# Designing a minibinder against a FAS1-like dehydratase domain

The target is a FAS1-like dehydratase domain-containing protein from a Dehalococcoidia bacterium, and the binder is a 63-residue miniprotein.

Target sequence: MEYGQLEAGQVVSSHSYCLDSALVSDYVKAVQDDSGTLIDAEGHELVPAMAVAALSIRGVVEDLRIPGGTLHVGQEFEFSGAVAVGQSVDCVATLAQNSVRGDWRFLVVDCKVSRENDAEVMKGKSTIMIPADLGPREVGQ

Starting binder: EDFKPVLVRVRAKDKYLNREYDYLIYLKGDEIYVYDFRNKKEIKLSKEDAEKILGFPVGLLFR

Predicted complex (target, then binder):
């Protein structure tokens, strides 16, 4: 794929993940979170909101094959629901903007995370600056 | 040089838990740091751990 061929409105990443206890444990340890486990009103252990966010961005980076030299200049998230440990989510990312300005290509990507029955968990917006002379990183590096 | 390039500013609103998050992820030398503006706390991360938080391999953000 060439970045210049990507169009606004195009789905650029789509993944389903099961958010199990191992994923949560790895995240909590990595960020040194000592705030304790969140439990919903029904007694379900919740996945930390920022772990869900990180997972959604990982799919975008992988599918767009974001090259070295890229700047991640803006990241916003809005959570309207939660994910219990053991639930699965669908992470879908849609291109909102693809423009070249000076030496940089700006990609703006809208991310959405939902549970079963399209119950919304998160919306995100990523602003990424890629050197205009670079394309997607090569497979197998 | 006392230059600290910023990798990303992360802002989030959680309407379900009524929380806000504001983080700055940046470098000091070869090491990655997260500053939590809400709690005024700095956390040092390995490159692997930063990838888990950001979803990016850190090497892809620098040459």
């Amino acid at each position: 794929m060439e970045y210049g061929q990507l169009e606004a409105g195009q789905v650029v990443s789509s993944h389903s993940y099961c958010l199990d206890s191992a994923l949560v444990s790895d995240y909590v340890k990595a960020v040194q979170d000592d705030s304790g486990t969140l439990i919903d009103a029904e007694g379900h252990e919740l996945v930390p909101a920022m772990a869900v966010a990180a997972l959604s961005i990982r799919g975008v980076v992988e599918d767009l094959r974001i090259p070295g030299g890229t700047l991640h200049v803006g990241q916003e998230f809005e959570f309207s629901g939660a994910v219990a440990v053991g639930q699965s989510v669908d992470c879908v990312a849609t291109l909102a903007q693809n423009s070249v300005r000076g030496d940089w290509r700006f990609l703006v990507v809208d991310c959405k995370v939902s549970r079963e029955n399209d119950a919304e968990v998160m919306k995100g917006k990523s602003t990424i600056m890629i050197p205009a002379d670079l394309g997607p990183r090569e497979v197998g590096q | 040089e006392d230059f600290k390039p910023v990798l990303v500013r992360v802002r989030a609103k959680d309407k379900y838990l009524n929380r806000e998050y504001d983080y700055l992820i940046y470098l000091k030398g070869d090491e990655i740091y997260v500053y939590d503006f809400r709690n005024k706390k700095e956390i040092k991360l390995s490159k692997e751990d930063a990838e888990k938080i950001l979803g990016f391999p850190v090497g892809l953000l620098f040459r």

The site includes a target strand running from L71 to F79, its flanking loops, and helices carrying A30, V31, M50 and I57. The binder's first strand pairs with that target strand through backbone hydrogen bonds.

All structures and effects here are computed predictions, not measurements. Each trial is compared with the parent sequence, meaning the best design up to that point. Edits always refer to the binder.

## 1. V8N + V10T

In the binder's first strand, V8 rests on target H72 and G74, and V10 on target Q75 and F77. If V8N + V10T is tested, it should come out ahead of the parent sequence, so both edits carry forward.

N8 hydrogen bonds to the backbone of target H72. T10 keeps valine's branched shape and packing while adding a hydrogen bond to target Q75. Small polar groups seem to suit this stretch, though neither edit is tested alone.

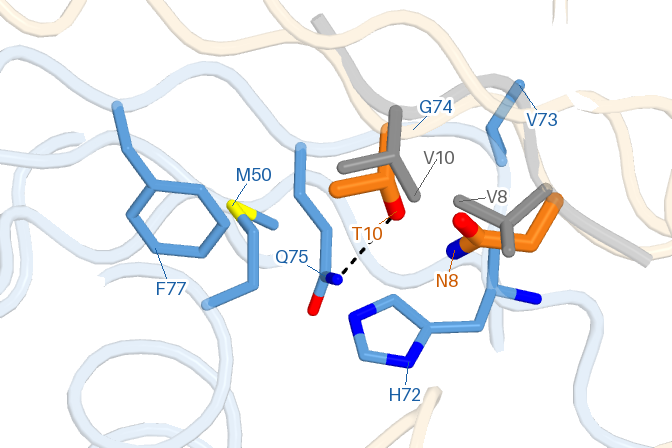
V8N + V10T near target H72, Q75 and F77, with old side chains gray, new ones orange and target residues blue. Each close-up shows one of several predicted models, with close polar atoms joined by dashes; the discussion ignores those that don't recur across predictions.

## 2. A12D

Binder A12, further along that strand, sits against target F77 and F79. Introducing A12D is predicted to decrease affinity sharply, and the edit is dropped.

The model finds no reliable placement for the binder. A likely cause is the cost of stripping water from a carboxylate to press it against aromatic rings.

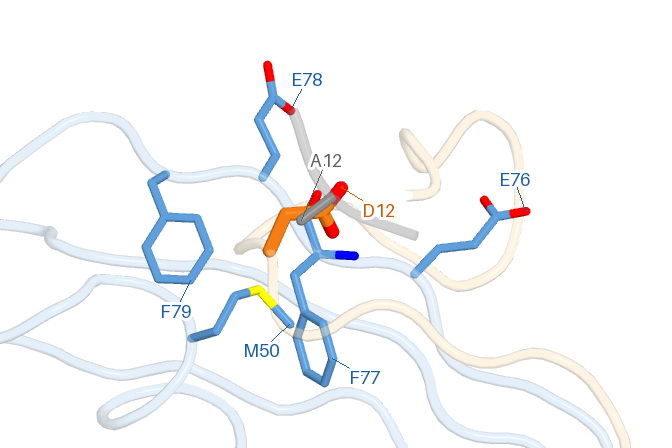
A12D laid onto the earlier design's pose, beside target M50, F77 and F79.

## 3. Y16D + Y21R + Y23Q + L54T

Binder loop residue Y16 covers target S80, G81 and A82, while Y21 and Y23 in the second strand meet target M50. Helical L54 grazes target I57 and Q75. Once these edits are introduced, the binder becomes a much weaker predicted binder, and the parent sequence stays.

No dependable pose emerges. Losing the aromatic cover over target M50 may matter, but the blame cannot be divided.

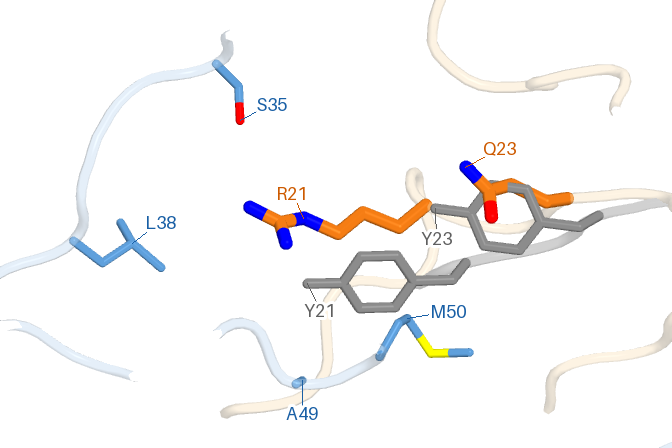
Y21R + Y23Q laid onto the earlier design's pose, near target L38, A49 and M50.

## 4. A12K + D49E

Binder A12 faces target F77 and F79, and D49, in the first helix, touches target A30. The A12K + D49E variant probably binds far less strongly, according to the model, and is discarded.

Its placement is uncertain. Lysine plausibly fits the aromatic patch no better than aspartate, although D49E could contribute.

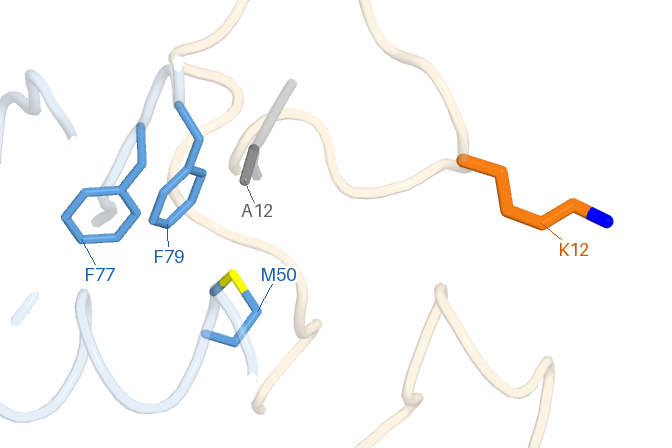
A12K laid onto the earlier design's pose, with target M50, F77 and F79.

## 5. L45K + K52A

Binder loop residue L45 brushes target A30 and Q32, and helical K52 lies against target D26 and A30. Once L45K + K52A is made, the predicted interaction is roughly preserved, and the parent sequence is retained.

K45 hydrogen bonds to the backbone of target A30 and V31. However, A52 makes only glancing contact, and binder K44 loses its hydrogen bond to target Q32. The gains and losses may cancel.

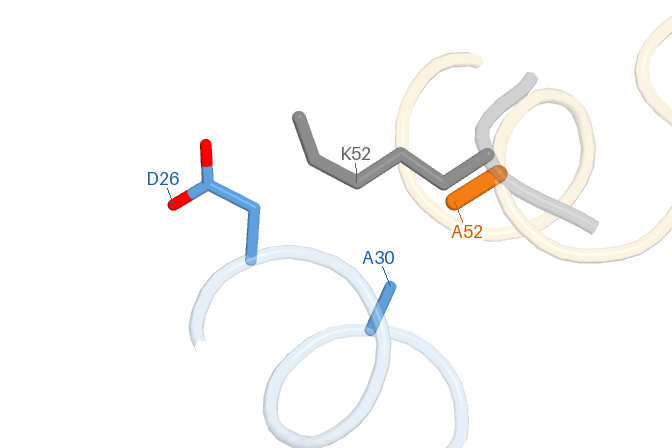
K52A beside target D26 and A30.

## 6. R9H + F56R

Binder R9 pairs with target Q75 through its backbone, while loop residue F56 nestles against target I57, V61 and H72. If R9H + F56R is tested, it should come out behind the parent sequence, so it is set aside.

The model cannot dock it convincingly. Putting a charge on a largely hydrophobic surface makes F56R the natural suspect, but R9H is not cleared.

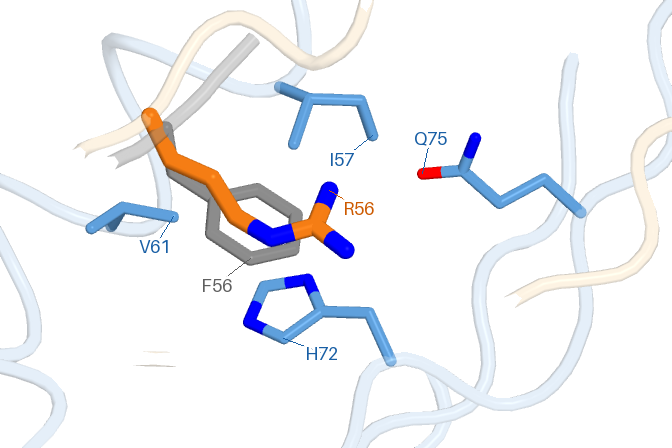
F56R near target I57, V61, H72 and Q75.

## 7. K13A + K15M

Binder K13 makes backbone hydrogen bonds with target F77 and F79. K15, just past the strand, bonds to the target F79 backbone and forms a salt bridge with target E78. Introducing K13A + K15M is expected to decrease affinity greatly, and neither edit is kept.

No trustworthy pose results. Methionine cannot form the salt bridge, and alanine favors strands less than lysine does, so either could loosen this end of the pairing.

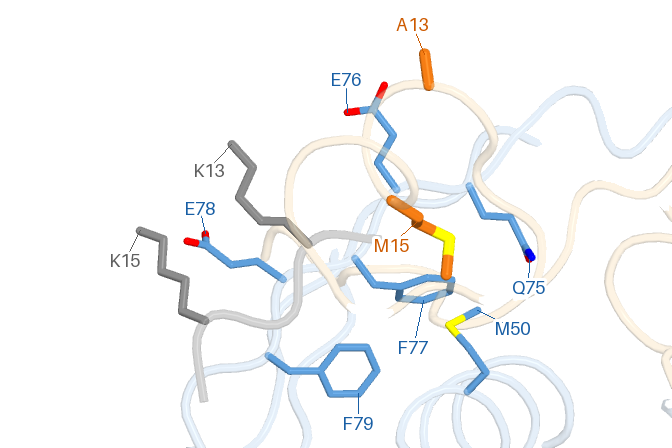
K13A + K15M laid onto the earlier design's pose, along target Q75 to F79.

## 8. R9K + Y16R + L45F + D49E

Binder R9 pairs with target Q75, Y16 covers target S80 to A82, and L45 and D49 lie near target A30. With these edits, the binder is modelled as a much weaker one, and the parent sequence stands.

The complex is too uncertain to read contacts from. Y16R removes a flat ring from the target loop, but the other edits could also be responsible.

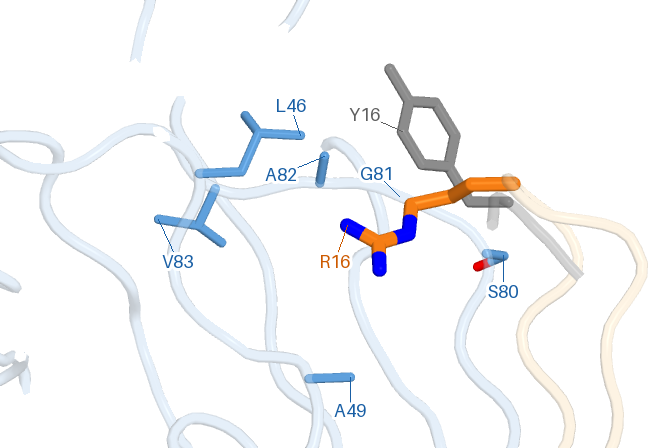
Y16R near target S80, G81 and A82.

## 9. A12K + Y21H

Binder A12 contacts target F77 and F79, and Y21 leans on target M50. The A12K + Y21H variant is predicted to bind far less strongly and is not kept.

Again there is no reliable pose. Every charged replacement of A12 has had this result, which suggests the position is the problem, though Y21H may add to it.

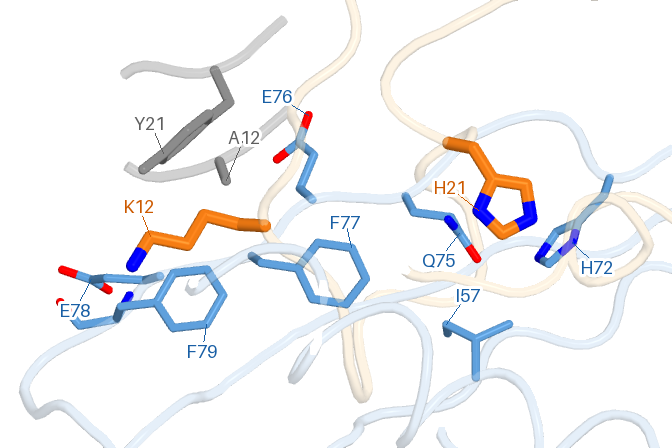
A12K + Y21H laid onto the earlier design's pose, near target F77, E78 and F79.

## 10. L61M + R63Q

Binder L61, in the second helix, only just reaches target T70 and L71, and terminal R63 touches target G69. Once L61M + R63Q is made, the predicted interaction is strengthened, and this becomes the parent sequence.

M61 settles against target L71 and H72, while Q63 contacts target G68. Flexible, unbranched methionine may reach a surface that leucine cannot, although the edits share the credit.

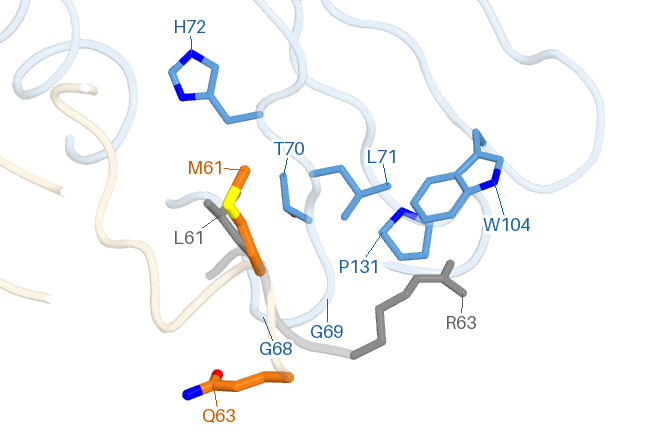
L61M + R63Q beside target G68 to H72.

## 11. T10V + Y16F

Binder T10 hydrogen bonds to target Q75 and touches target F77, while Y16 spans target S80 to A82. If T10V + Y16F is tested, it should come out far behind the parent sequence, so both edits are dropped.

Each removes a hydroxyl. V10 still packs but cannot bond to target Q75, and F16 loses target S80. Binder R9 also loses its backbone bond to target V73. At least one hydroxyl appears important.

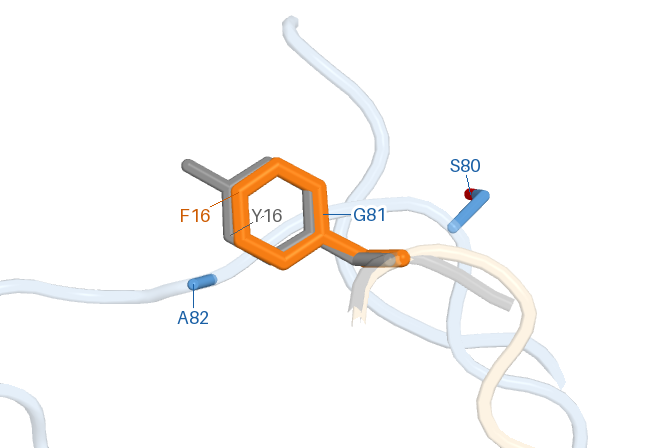
Y16F beside target S80, G81 and A82.

## 12. V34M

Binder V34, in the third strand, has no persistent contact with the target. Introducing V34M increases the computed affinity, and the edit joins the parent sequence.

M34 makes no lasting contact either. Binder I43 and I53 gain contact with target V31 and A30, respectively, while T10 and L54 lose some with target Q75. These shifts do not clearly explain the gain, which may come from packing within the binder.

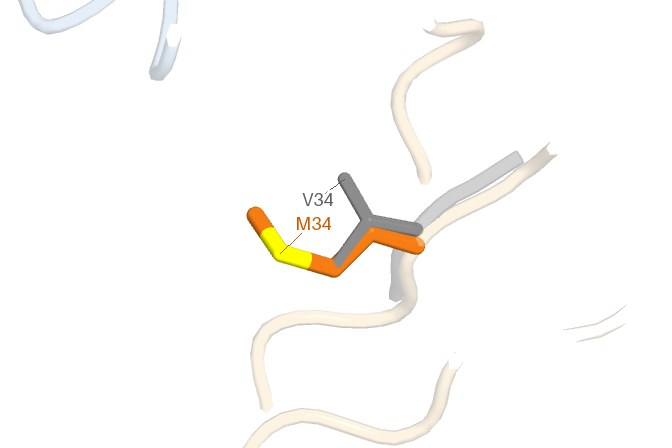
V34M, with no target residue close enough to be drawn.

## 13. N39R + K47E + D49Q + K52I

Binder N39, in a loop, and K47, in the first helix, have no consistent target contacts. D49 and K52 both touch target A30. Once these edits are introduced, the binder is predicted to become tighter, and all are carried forward.

R39 hydrogen bonds to the backbone of target V31 and Q32 and lies against target D33. I52 packs against target Y27 and A30, Q49 stays on target A30, and E47 remains out of contact. Binder Y23 also gains a hydrogen bond to target Y27.

Arginine suits the exposed carbonyls at a helix end, and isoleucine suits the nonpolar helix face. Both are plausible contributors, but neither is isolated.

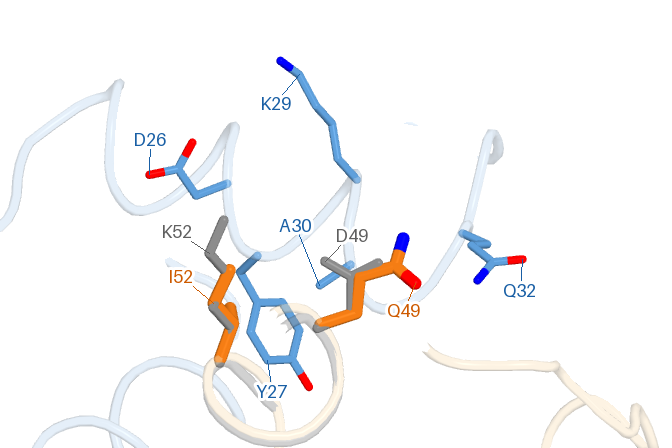
D49Q + K52I near target D26, Y27 and A30.

## 14. A12V + L17F

Binder A12 now touches target M50, F77 and F79, and loop residue L17 meets target L38. The A12V + L17F variant is expected to bind much less strongly, so the parent sequence stays.

V12 keeps its neighbors and F17 additionally reaches target L46. However, binder Y21 loses target A49 and M50, and Y23 loses its bond to target Y27. The extra bulk may push the second strand away, suggesting that position 12 is limited by size as well as charge.

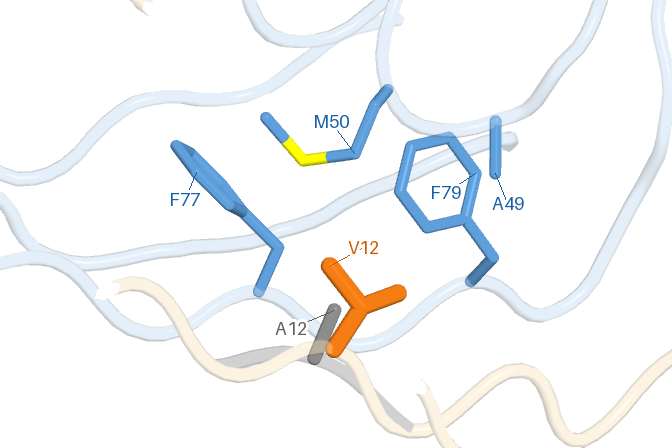
A12V among target A49, M50, F77 and F79.

## 15. R11K + R39N + I52K + L60N

Binder R11 pairs with target Q75 and F77, and R39 bonds to target V31 and Q32. I52 contacts target Y27 and A30, while helical L60 lies along target G68 and G69. Once these edits are made, the modelled interaction is undermined, and they are discarded.

K11 and N60 keep their backbone bonds. N39 merely brushes target D33, and binder Y23 loses its bond to target Y27. K52 trades target Y27 for a salt bridge with target D26, which apparently does not offset the losses.

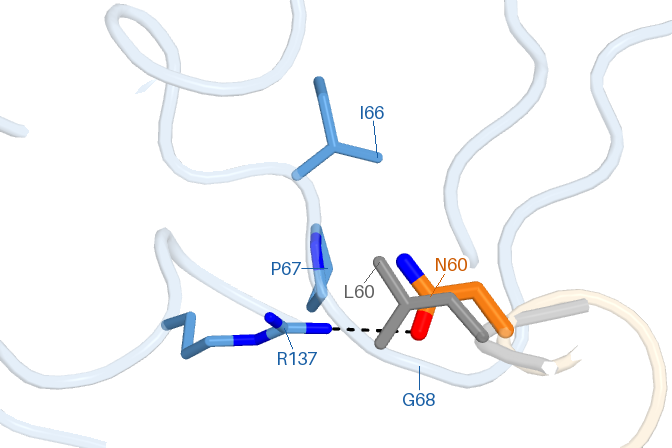
L60N near target I66, P67 and G68.

## 16. I43K

Binder I43, in the fourth strand, rests against target Q32. If I43K is tested, it should come out behind the parent sequence, so isoleucine stays.

K43 hydrogen bonds to the backbone of target V31 and Q32, but binder R39 loses its bond to target V31, and Y23 loses target Y27 and M50. The two positive side chains may compete for the same carbonyls.

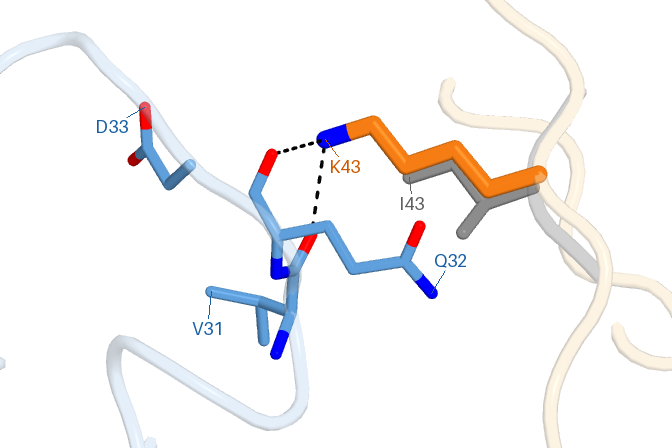
I43K beside target V31, Q32 and D33.

## 17. L17N + F62L

Binder L17 touches target L38, while F62, in the second helix, has no regular target contact. Introducing L17N + F62L leaves the predicted affinity about unchanged, and the parent sequence is retained.

N17 still reaches target L38, and L62 stays out of contact. Neither position seems to need its original side chain.

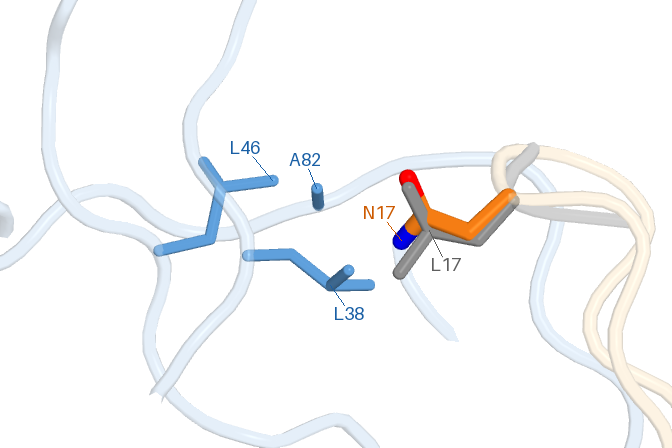
L17N near target L38, L46 and A82.

## 18. Y23F + I43K + Q49D + M61Q

Binder Y23 bonds to target Y27 and touches target M50. I43, Q49 and M61 contact target Q32, A30 and L71, respectively. With these edits, the binder becomes a weaker one in the prediction, and none is kept.

D49 and Q61 keep their partners, but F23 cannot hydrogen bond to target Y27. K43 again takes the backbone of target V31 and Q32, and binder R39 loses its bonds to both. This supports the competition idea, although the other edits may contribute.

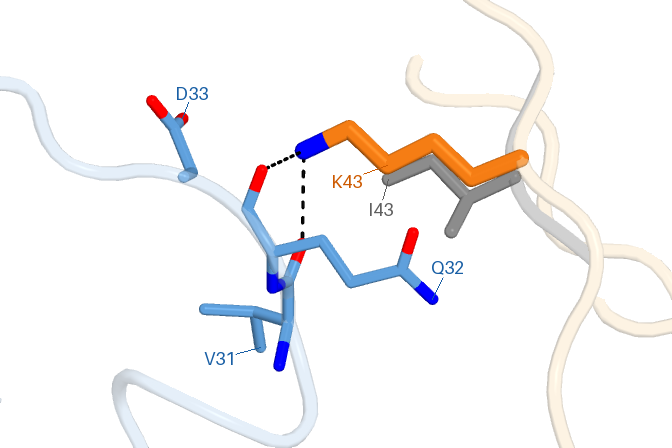
I43K with target V31, Q32 and D33.

## What this target wants from a binder

The best design comes from trial 13 and carries V8N + V10T + V34M + N39R + K47E + D49Q + K52I + L61M + R63Q. It is predicted to bind far better than the start, with a confidently modelled interface.

Final binder: EDFKPVLNRTRAKDKYLNREYDYLIYLKGDEIYMYDFRRKKEIKLSEEQAEIILGFPVGLMFQ

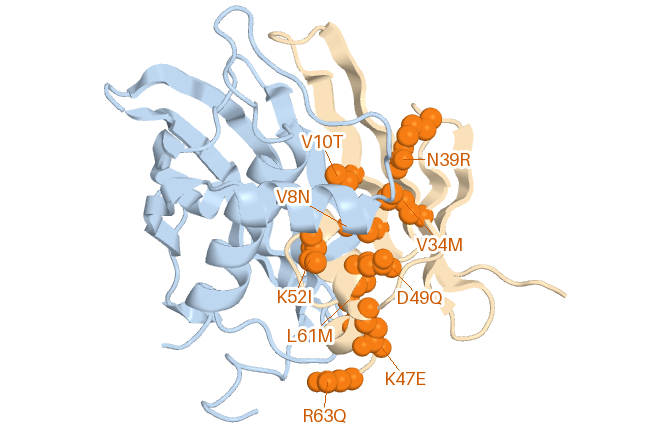
The final complex, with the target pale blue, the binder pale orange and side chains that differ from the start as orange spheres.

The predictions favor an intact pairing between binder residues 8 to 15 and the target strand. They favor small polar residues at binder positions 8 and 10, alanine at 12 against target M50, F77 and F79, and K15 beside target E78.

Around that strand, the favored binder keeps Y16 on the target S80 to A82 loop, Y21 and Y23 over target M50, and F56 against target I57 and H72. It has R39 at the target V31 and Q32 backbone, nonpolar I52 against target Y27 and A30, and M61 reaching target L71. Most of these preferences come from grouped edits, so they are less certain than the benefit of M34, which is tested alone but appears indirect.

The predictions argue against charge, and probably bulk, at binder position 12, against lysine at 43 alongside R39, and against removing the T10 and Y16 hydroxyls together.